Reading edits at the interface with a Smr domain-containing protein

The target is a Smr domain-containing protein from Bacteroidota; the chain shown may be only one domain of it.

Target sequence: MDRDINTTQRWQEIDVGHLGLRSKEVAHELEMRLAELRAQKKRLVFVIHGYGSSGVGGVTKSAVLAACRSMQKVGKIRLWISVDRLGPGTDLGRSLAAKYPFLKRSSHWNSGNEGASLIEL

Starting binder sequence: MSMKEKVKEAFKRIKKEPKNYDPESGQFAIQVQKGDIVFVAMIQDGEIVNVFVAKADPDDDIDDEEFEELQEKYAEEAEEFAKDVKEVLKEQ

Modelled complex:
Amino acid sequence: MDRDINTTQRWQEIDVGHLGLRSKEVAHELEMRLAELRAQKKRLVFVIHGYGSSGVGGVTKSAVLAACRSMQKVGKIRLWISVDRLGPGTDLGRSLAAKYPFLKRSSHWNSGNEGASLIEL
Amino acid sequence: MSMKEKVKEAFKRIKKEPKNYDPESGQFAIQVQKGDIVFVAMIQDGEIVNVFVAKADPDDDIDDEEFEELQEKYAEEAEEFAKDVKEVLKEQ
Repeated sequence: MDRDINTTQRWQEIDVGHLGLRSKEVAHELEMRLAELRAQKKRLVFVIHGYGSSGVGGVTKSAVLAACRSMQKVGKIRLWISVDRLGPGTDLGRSLAAKYPFLKRSSHWNSGNEGASLIEL
Repeated sequence: MSMKEKVKEAFKRIKKEPKNYDPESGQFAIQVQKGDIVFVAMIQDGEIVNVFVAKADPDDDIDDEEFEELQEKYAEEAEEFAKDVKEVLKEQ
């Protein structure tokens, strides 16, 4: 509870995993939502997409990751990481928490969730 | 030890611990601590995508204003750090 109260303005959350969308529809929806958030000067976005090697969650996750790679190449986002690496056990997680200490109070911190990604705009 | 030598040691640590490297994105972080601060470079697909300075103590939470003050205070050294990281990346 308390971990998220002081930071509700510091990150946003988008769920694209429960919309029944095809891969290019997922990428388009994500890009539109991130453009809105960029215009609002938001810095951090958690994207819920699901996971699985070949199921619906896996297809959605693959679409989100491909969109992130494309967006980063053209400078629309700074980076992204899988939430399962967002914790004290990885250099990436520790580095992001050094920049954004409030991430340690998020329910996503050290959650091991392979069904979400963190995007830095 | 020089900044470049510290950067080389940080790259060696990454190679030893596969969990610190994301093969799907090619992402990892290089961290060099100097006293109570740490220089961080976040790297993806062989390119630096973010460079910043932070407090080395993970319990030393700072706000946005204090964070920006750190960037200003260490800006020149962070620039040298980033240059060293770029050089070591080319050697990989």

Every structure and every verdict below is computed, a model's opinion of the interface rather than a laboratory measurement.

Give a verdict on Tyr21→Asp + Val40→Ile + Asp61→Ala, made together on the starting design: is the predicted binding tighter, looser or the same? Tighter, by a plain margin, so this candidate becomes the parent sequence. In its loop, Tyr21 hardly meets the target's Arg85, whereas Asp21 forms a backbone hydrogen bond to it. On the second strand, Val40 only grazes the target's Ser95, and the larger Ile40 packs against it. Ala61 still rests on the target's Pro101 but gives up Asp61's salt bridges to Lys104 and Arg105. Perhaps the first two changes outweigh that loss, but the trial can't divide the credit.

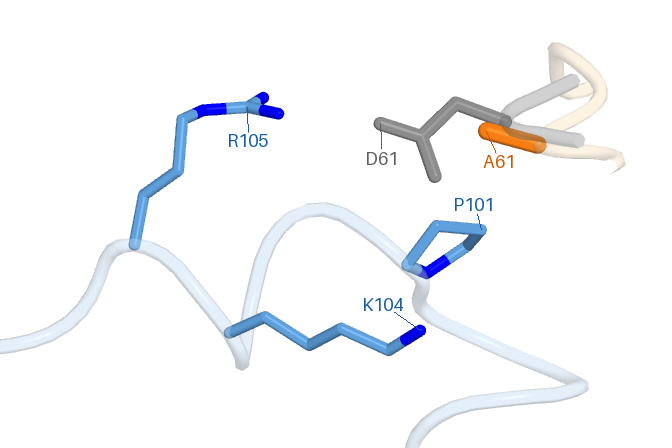
Asp61→Ala beside the target's Pro101, Lys104 and Arg105, with the old side chain gray, the new one orange and the target residues blue. Here and below, any dashes link polar atoms that lie close in one sampled model; the discussion ignores those that don't recur across predictions.

Does the Asn20→Ala + Asp21→Tyr + Ser25→Thr candidate bind the target more tightly than the parent sequence does? No, it is predicted to bind less tightly, and the parent sequence stays. Asn20, in the loop before the first strand, hydrogen-bonds to the target's Asp91 at both its backbone and its side chain. Ala20 has no polar group with which to replace those bonds, a likely part of the loss. Tyr21 keeps the backbone bond to Arg85, and Thr25 still packs on the target's Trp80, so neither of those contacts accounts for the result.

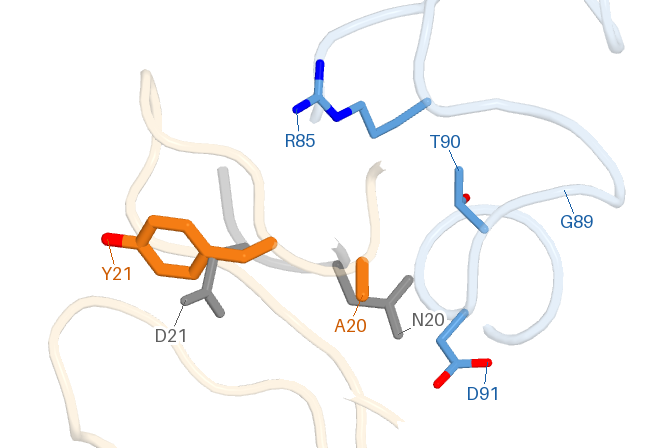
Asn20→Ala and Asp21→Tyr near the target's Arg85, Gly89, Thr90 and Asp91.

Could Phe28→Val cost the binder some of its grip on the target? Yes, the predicted grip loosens by a large margin, and the edit is dropped. This is a surprise if you look only at the first strand, where Phe28 and Val28 alike make slight contact with the target's Leu92. The differences appear elsewhere: Asp21 loses its backbone bond to the target's Arg85, and Asn50 loses its hydrogen bond to Lys99, while the binder's Glu17 gains a salt bridge to Arg94. Val is smaller than Phe and not aromatic, but the contacts don't show why that matters so much here.

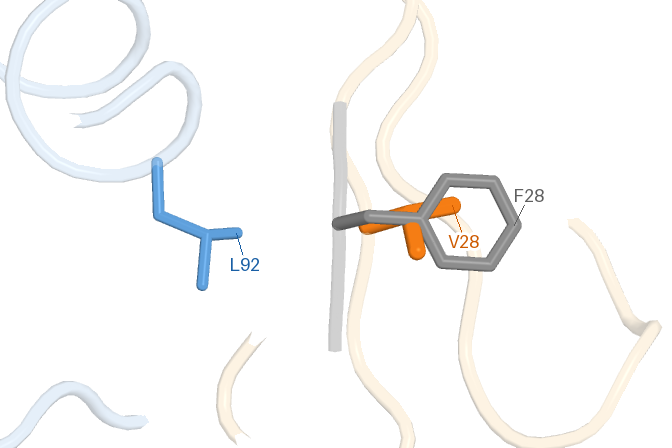
Phe28→Val beside the target's Leu92.

Is Phe67→Trp predicted to help or harm the binder's binding? It harms it, plainly, and Phe67 stays. On the second helix, both aromatic side chains pack against the target's Lys99, so the local contact survives the edit. The one listed loss is distant, the backbone bond from the binder's Asp21 to the target's Arg85. Trp is bulkier than Phe and may fit less comfortably, but the contacts alone don't settle the matter.

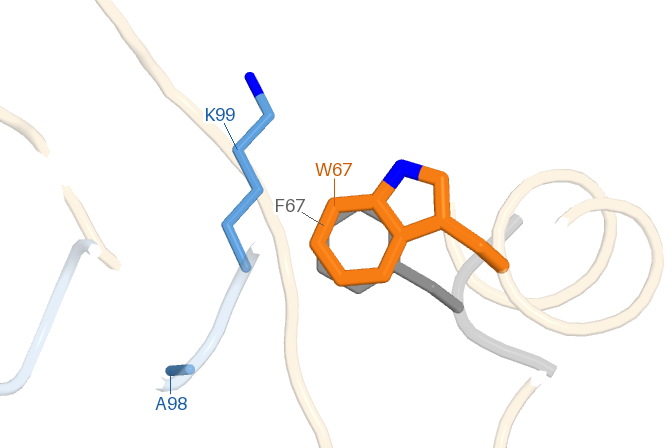
Phe67→Trp near the target's Ala98 and Lys99.

Does Asp22→Phe improve complementarity at the interface with the target? No, binding is predicted to worsen, and the parent sequence is kept. Asp22 sits in the loop, lightly touching the target's Ser82 and Arg85. Phe22 finds no steady contact at all. Nearby, Asp21 loses its backbone bond to Arg85, Glu24 its packing on Leu65, and Ser25 its packing on Trp80. A likely reason is charge: an acidic side chain suits the neighborhood of a positive arginine, and a neutral aromatic ring gives that up.

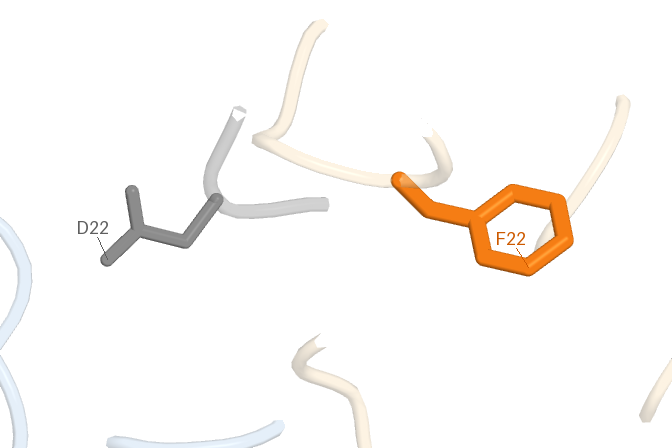
Asp22→Phe, with the old binder laid onto the new pose and no target residue close enough to be drawn.

Is the Asn20→Gln + Glu24→Phe + Ile40→Ser candidate a poorer binder of the target than the parent sequence? Yes, a far poorer one by prediction, and none of the three edits is kept. Gln20 loses every steady contact that Asn20 had with the target's Asp91. Phe24 packs broadly, on Leu65, Trp80, Ile81 and Ser82, but Glu24's backbone bond to Arg69 disappears. Ser40 trades Ile40's packing on the target's Ser95 for a hydrogen bond. The backbone bonds from Lys19 and Asp21 to Arg85 go as well. New greasy contact at position 24 apparently doesn't repay the polar contacts lost, though the edits can't be separated.

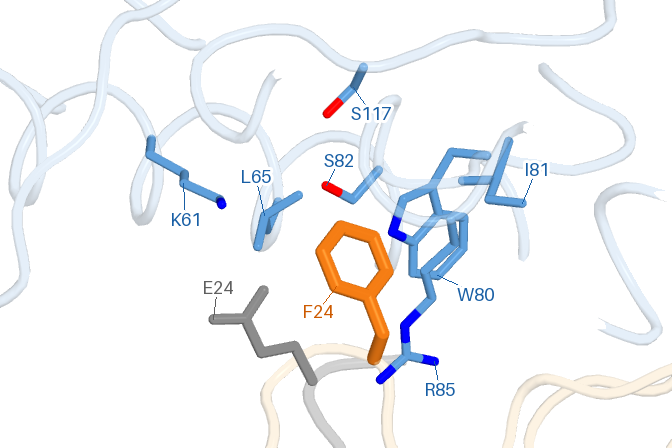
Glu24→Phe among the target's Lys61, Leu65, Trp80, Ile81, Ser82, Arg85 and Ser117.

Give a verdict on Ala29→Ile + Ile40→Leu + Phe67→Tyr: is the predicted binding tighter, looser or the same? Looser, by a large margin, so the parent sequence carries on. There, Ala29 on the first strand packs on the target's Asp91, Ile40 on Ser95, and Phe67 on Lys99. For the edited binder, the model can't place the three new side chains with confidence, so there are no new contacts to read. Which edit does the damage remains unknown.

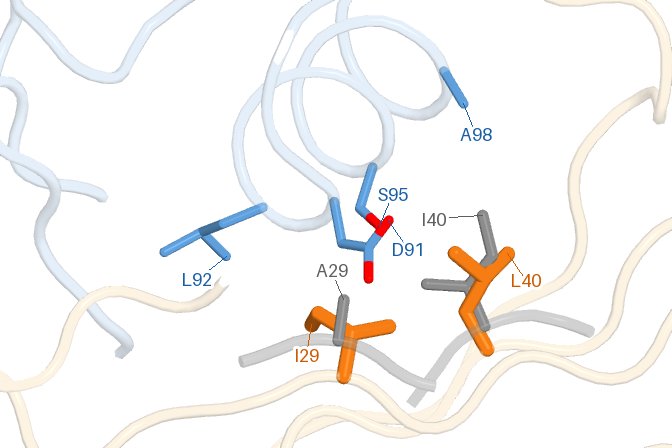
Ala29→Ile and Ile40→Leu near the target's Asp91, Leu92, Ser95 and Ala98.

Does the Phe28→Asn + Gln44→Val + Val49→Phe candidate bind the target more tightly than the parent sequence does? No, it is predicted to bind far less tightly, and it is set aside. Asn28 touches the target's Leu92 as faintly as Phe28 did. Val44, on the second strand, loses the hydrogen bond to Gln72 and the packing on Trp80. Phe49, on the third strand, reaches further than Val49, covering Gln72 and Arg78 as well as Leu79. The binder's Asn50 also loses its bond to Lys99. Added aromatic surface evidently doesn't rescue the combination; Val's inability to replace Gln44's polar bond may contribute.

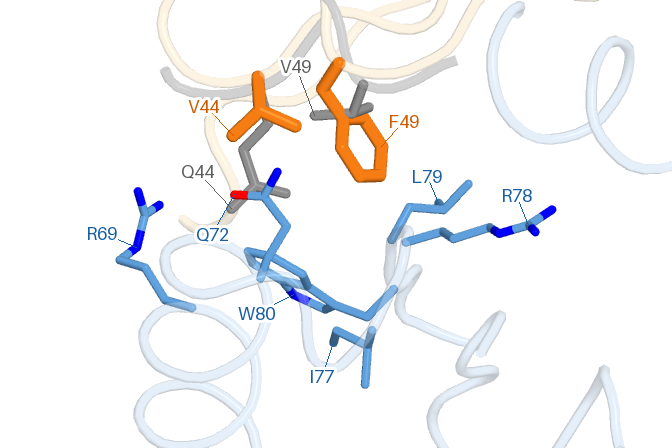
Val49→Phe and Gln44→Val among the target's Arg69, Gln72, Ile77, Arg78, Leu79 and Trp80.

Could Asp64→Asn cost the binder some of its grip on the target? Yes, the predicted grip loosens greatly, and Asp64 stays. From the second helix, Asp64 forms a salt bridge with the target's Arg10. Asn64 is similar in size but neutral, and it holds no steady contact. The backbone bond from the binder's Pro58 to the target's Lys104 vanishes too. As this is a single edit, the lost negative charge is a reasonable explanation.

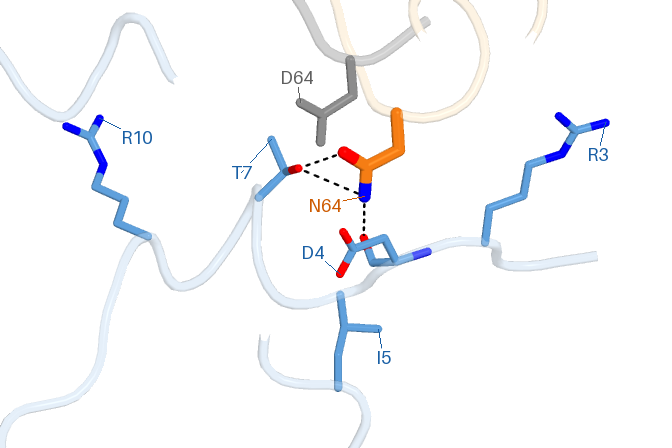
Asp64→Asn near the target's Arg3, Asp4, Ile5, Thr7 and Arg10.

Are Gln27→Met + Ala29→Leu + Asn50→Pro, taken together, predicted to help or harm the binder's binding? Neither, really: the candidate comes out about level, and the parent sequence stays in place. On the first strand, Met27 gives up a hydrogen bond to the backbone of the target's Trp80 but packs on Leu79, Ile81 and Leu92. Leu29 adds Leu92 to the existing contact with Asp91. On the third strand, Pro50 loses the hydrogen bonds to Lys99 and Glu120. Greasy gains may be offsetting polar losses, though a tie among three edits can hide opposing effects.

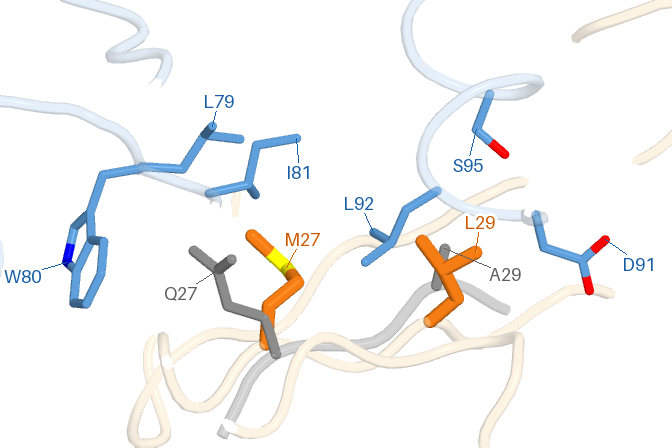
Gln27→Met and Ala29→Leu among the target's Leu79, Trp80, Ile81, Asp91, Leu92 and Ser95.

Does Asn20→Lys + Asp21→Leu + Ile40→Val improve complementarity at the interface with the target? No, binding is predicted to worsen by a large margin, and the parent sequence stands. Lys20 does gain a salt bridge to the target's Asp91, but it also brings its positive charge close to Arg94, which is likely unfavorable. Leu21 has no steady contact, so the backbone bond to Arg85 is gone. Val40 merely brushes Ser95, where Ile40 packs. Farther away, the binder's Asp64 loses its salt bridge to Arg10. The blame can't be split among the edits.

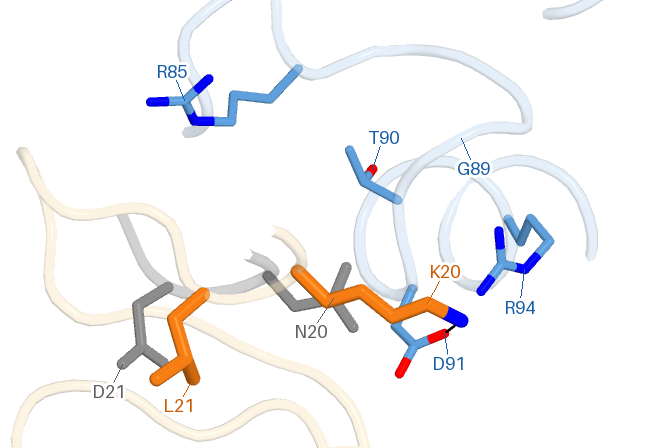
Asn20→Lys and Asp21→Leu near the target's Arg85, Gly89, Thr90, Asp91 and Arg94.

Is the Ala61→Asp candidate a poorer binder of the target than the parent sequence? No, it is predicted to be a better binder, by a plain margin, and it becomes the new parent sequence. Ala61, in a loop, only packs on the target's Pro101. Asp61 keeps that packing and restores salt bridges to Lys104 and Arg105. With nothing else changed, the natural inference is that a negative charge suits this positively charged patch.

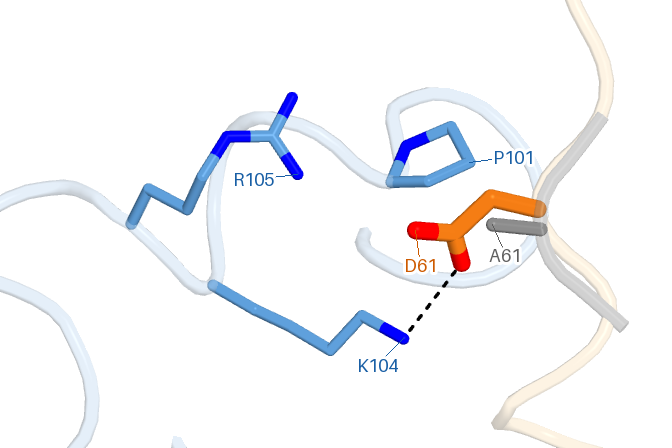
Ala61→Asp beside the target's Pro101, Lys104 and Arg105.

Give a verdict on Phe52→Trp: is the predicted binding tighter, looser or the same? Looser, and by a large margin, so Phe52 remains. Locally, Trp52 seems to do more: on the third strand it keeps Phe52's packing on the target's Ser95 and Lys99, adds Leu96, and hydrogen-bonds to Ser95's backbone. Yet Asn20 loses its bond to Asp91's side chain, Glu24 its backbone bond to Arg69, and Gln27 its packing on Leu92. The larger ring may disturb the fit, with more contact at one position but less across the interface.

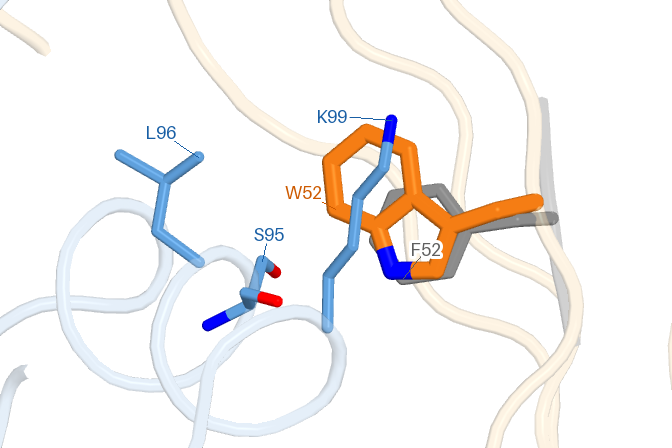
Phe52→Trp near the target's Ser95, Leu96 and Lys99.

Does the Ile40→Val candidate bind the target more tightly than the parent sequence does? No, it is predicted to bind far less tightly, and Ile40 stays. The two side chains are both greasy and differ by a single carbon, yet Ile40 packs on the target's Ser95 and Val40 barely reaches it. The binder's Gln31 also loses its hydrogen bond to the backbone of Asp91, while Gln44 gains one to Gln72. Val's smaller size probably leaves the contact at Ser95 underfilled.

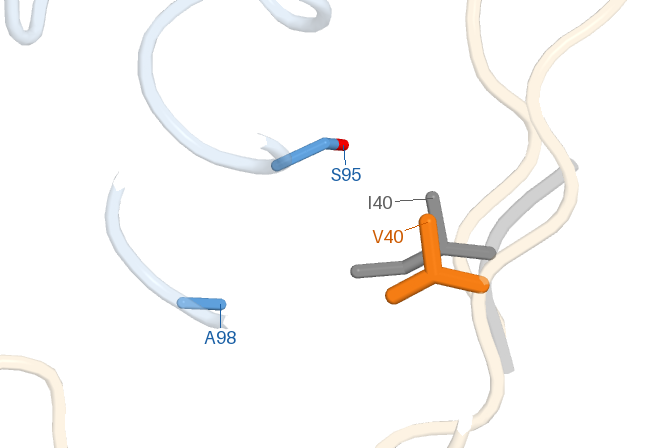
Ile40→Val beside the target's Ser95 and Ala98.

Could Glu24→Gly + Met42→Leu + Asp64→Pro cost the binder some of its grip on the target? Yes, the predicted grip loosens by a wide margin, and the parent sequence is unchanged. Gly24 loses the backbone bond to the target's Arg69. Leu42, on the second strand, keeps Leu79 but drops Met42's packing on Ser95 and Leu96. Pro64 can't carry the negative charge that pairs Asp64 with Arg10, a likely contributor given that neutral Asn64 also does badly. How much the other two edits matter is unclear.

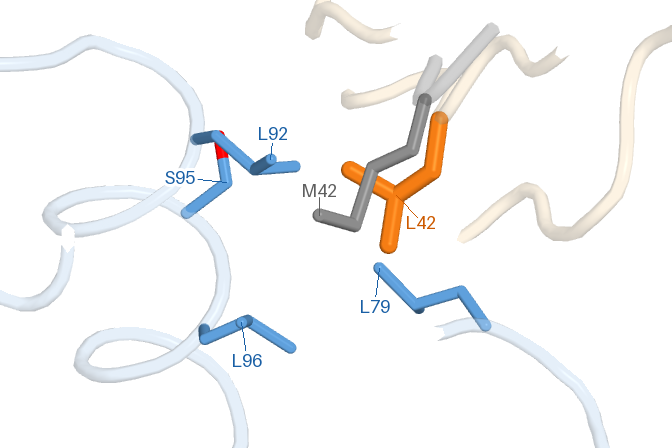
Met42→Leu near the target's Leu79, Leu92, Ser95 and Leu96.

Are Ile40→Met + Phe52→His + Phe67→Leu, made together, predicted to help or harm the binder's binding? They harm it, by a large margin, and all three are dropped. Met40 packs on the target's Ser95 and adds Ala98. His52 exchanges the packing on Ser95 for contact with Ala98, including a hydrogen bond to its backbone, and keeps Lys99. Leu67 shifts from Lys99 to Pro101. Elsewhere, Asn20 loses its bond to Asp91's side chain, and Met42 its packing on Leu96. Replacing two aromatic side chains may be costly, but the edits can't be judged separately.

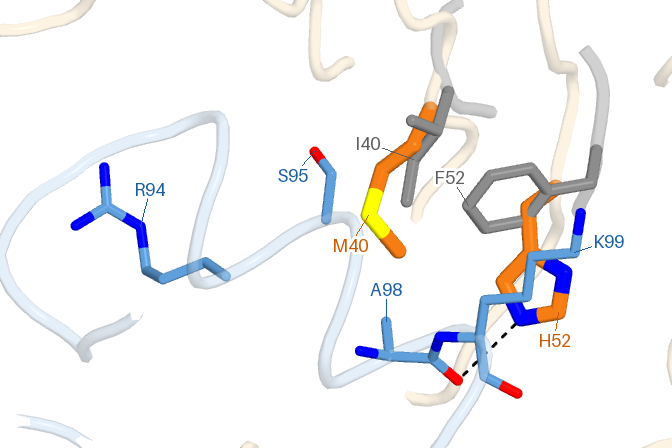
Phe52→His and Ile40→Met near the target's Arg94, Ser95, Ala98 and Lys99.

The best design overall is therefore the parent sequence set by Ala61→Asp. It differs from the starting design by Tyr21→Asp + Val40→Ile, and is predicted to be a far better binder.

Final binder sequence: MSMKEKVKEAFKRIKKEPKNDDPESGQFAIQVQKGDIVFIAMIQDGEIVNVFVAKADPDDDIDDEEFEELQEKYAEEAEEFAKDVKEVLKEQ

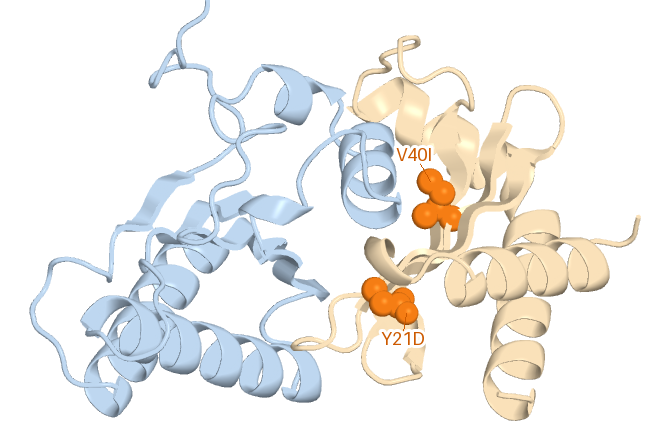
The whole final complex, with the target pale blue, the binder pale orange and the side chains that differ from the start shown as orange spheres.

What does this target want from a binder? The predictions favor negative charge opposite its basic residues. Asp61 facing Lys104 and Arg105, and Asp64 facing Arg10, have the clearest support, each from a single edit. Asp22 near Arg85 also looks worth keeping.

At position 40, they favor Ile, which packs on Ser95. Val alone falls far short; Ser, Leu and Met appear only in losing combinations. Phe is favored at 28, 52 and 67, where even Trp does worse at the two positions where it is tried, 52 and 67. Extra local contact is no guarantee of a better binder.

In the loop, Asn20 is the safer choice for bonding to Asp91, since Ala, Gln and Lys all sit in losing combinations. Asp21 and Glu24 also look worth keeping, with the same doubt: their replacements are never tested alone. The same holds for Met42, Gln44 and Val49. Positions 27, 29 and 50 may tolerate change, as Met, Leu and Pro together come out level, though Ile29 belongs to a losing set. Above all, the predictions advise against neutralizing the acidic contacts or trading Asn20's polar bonds for bulk.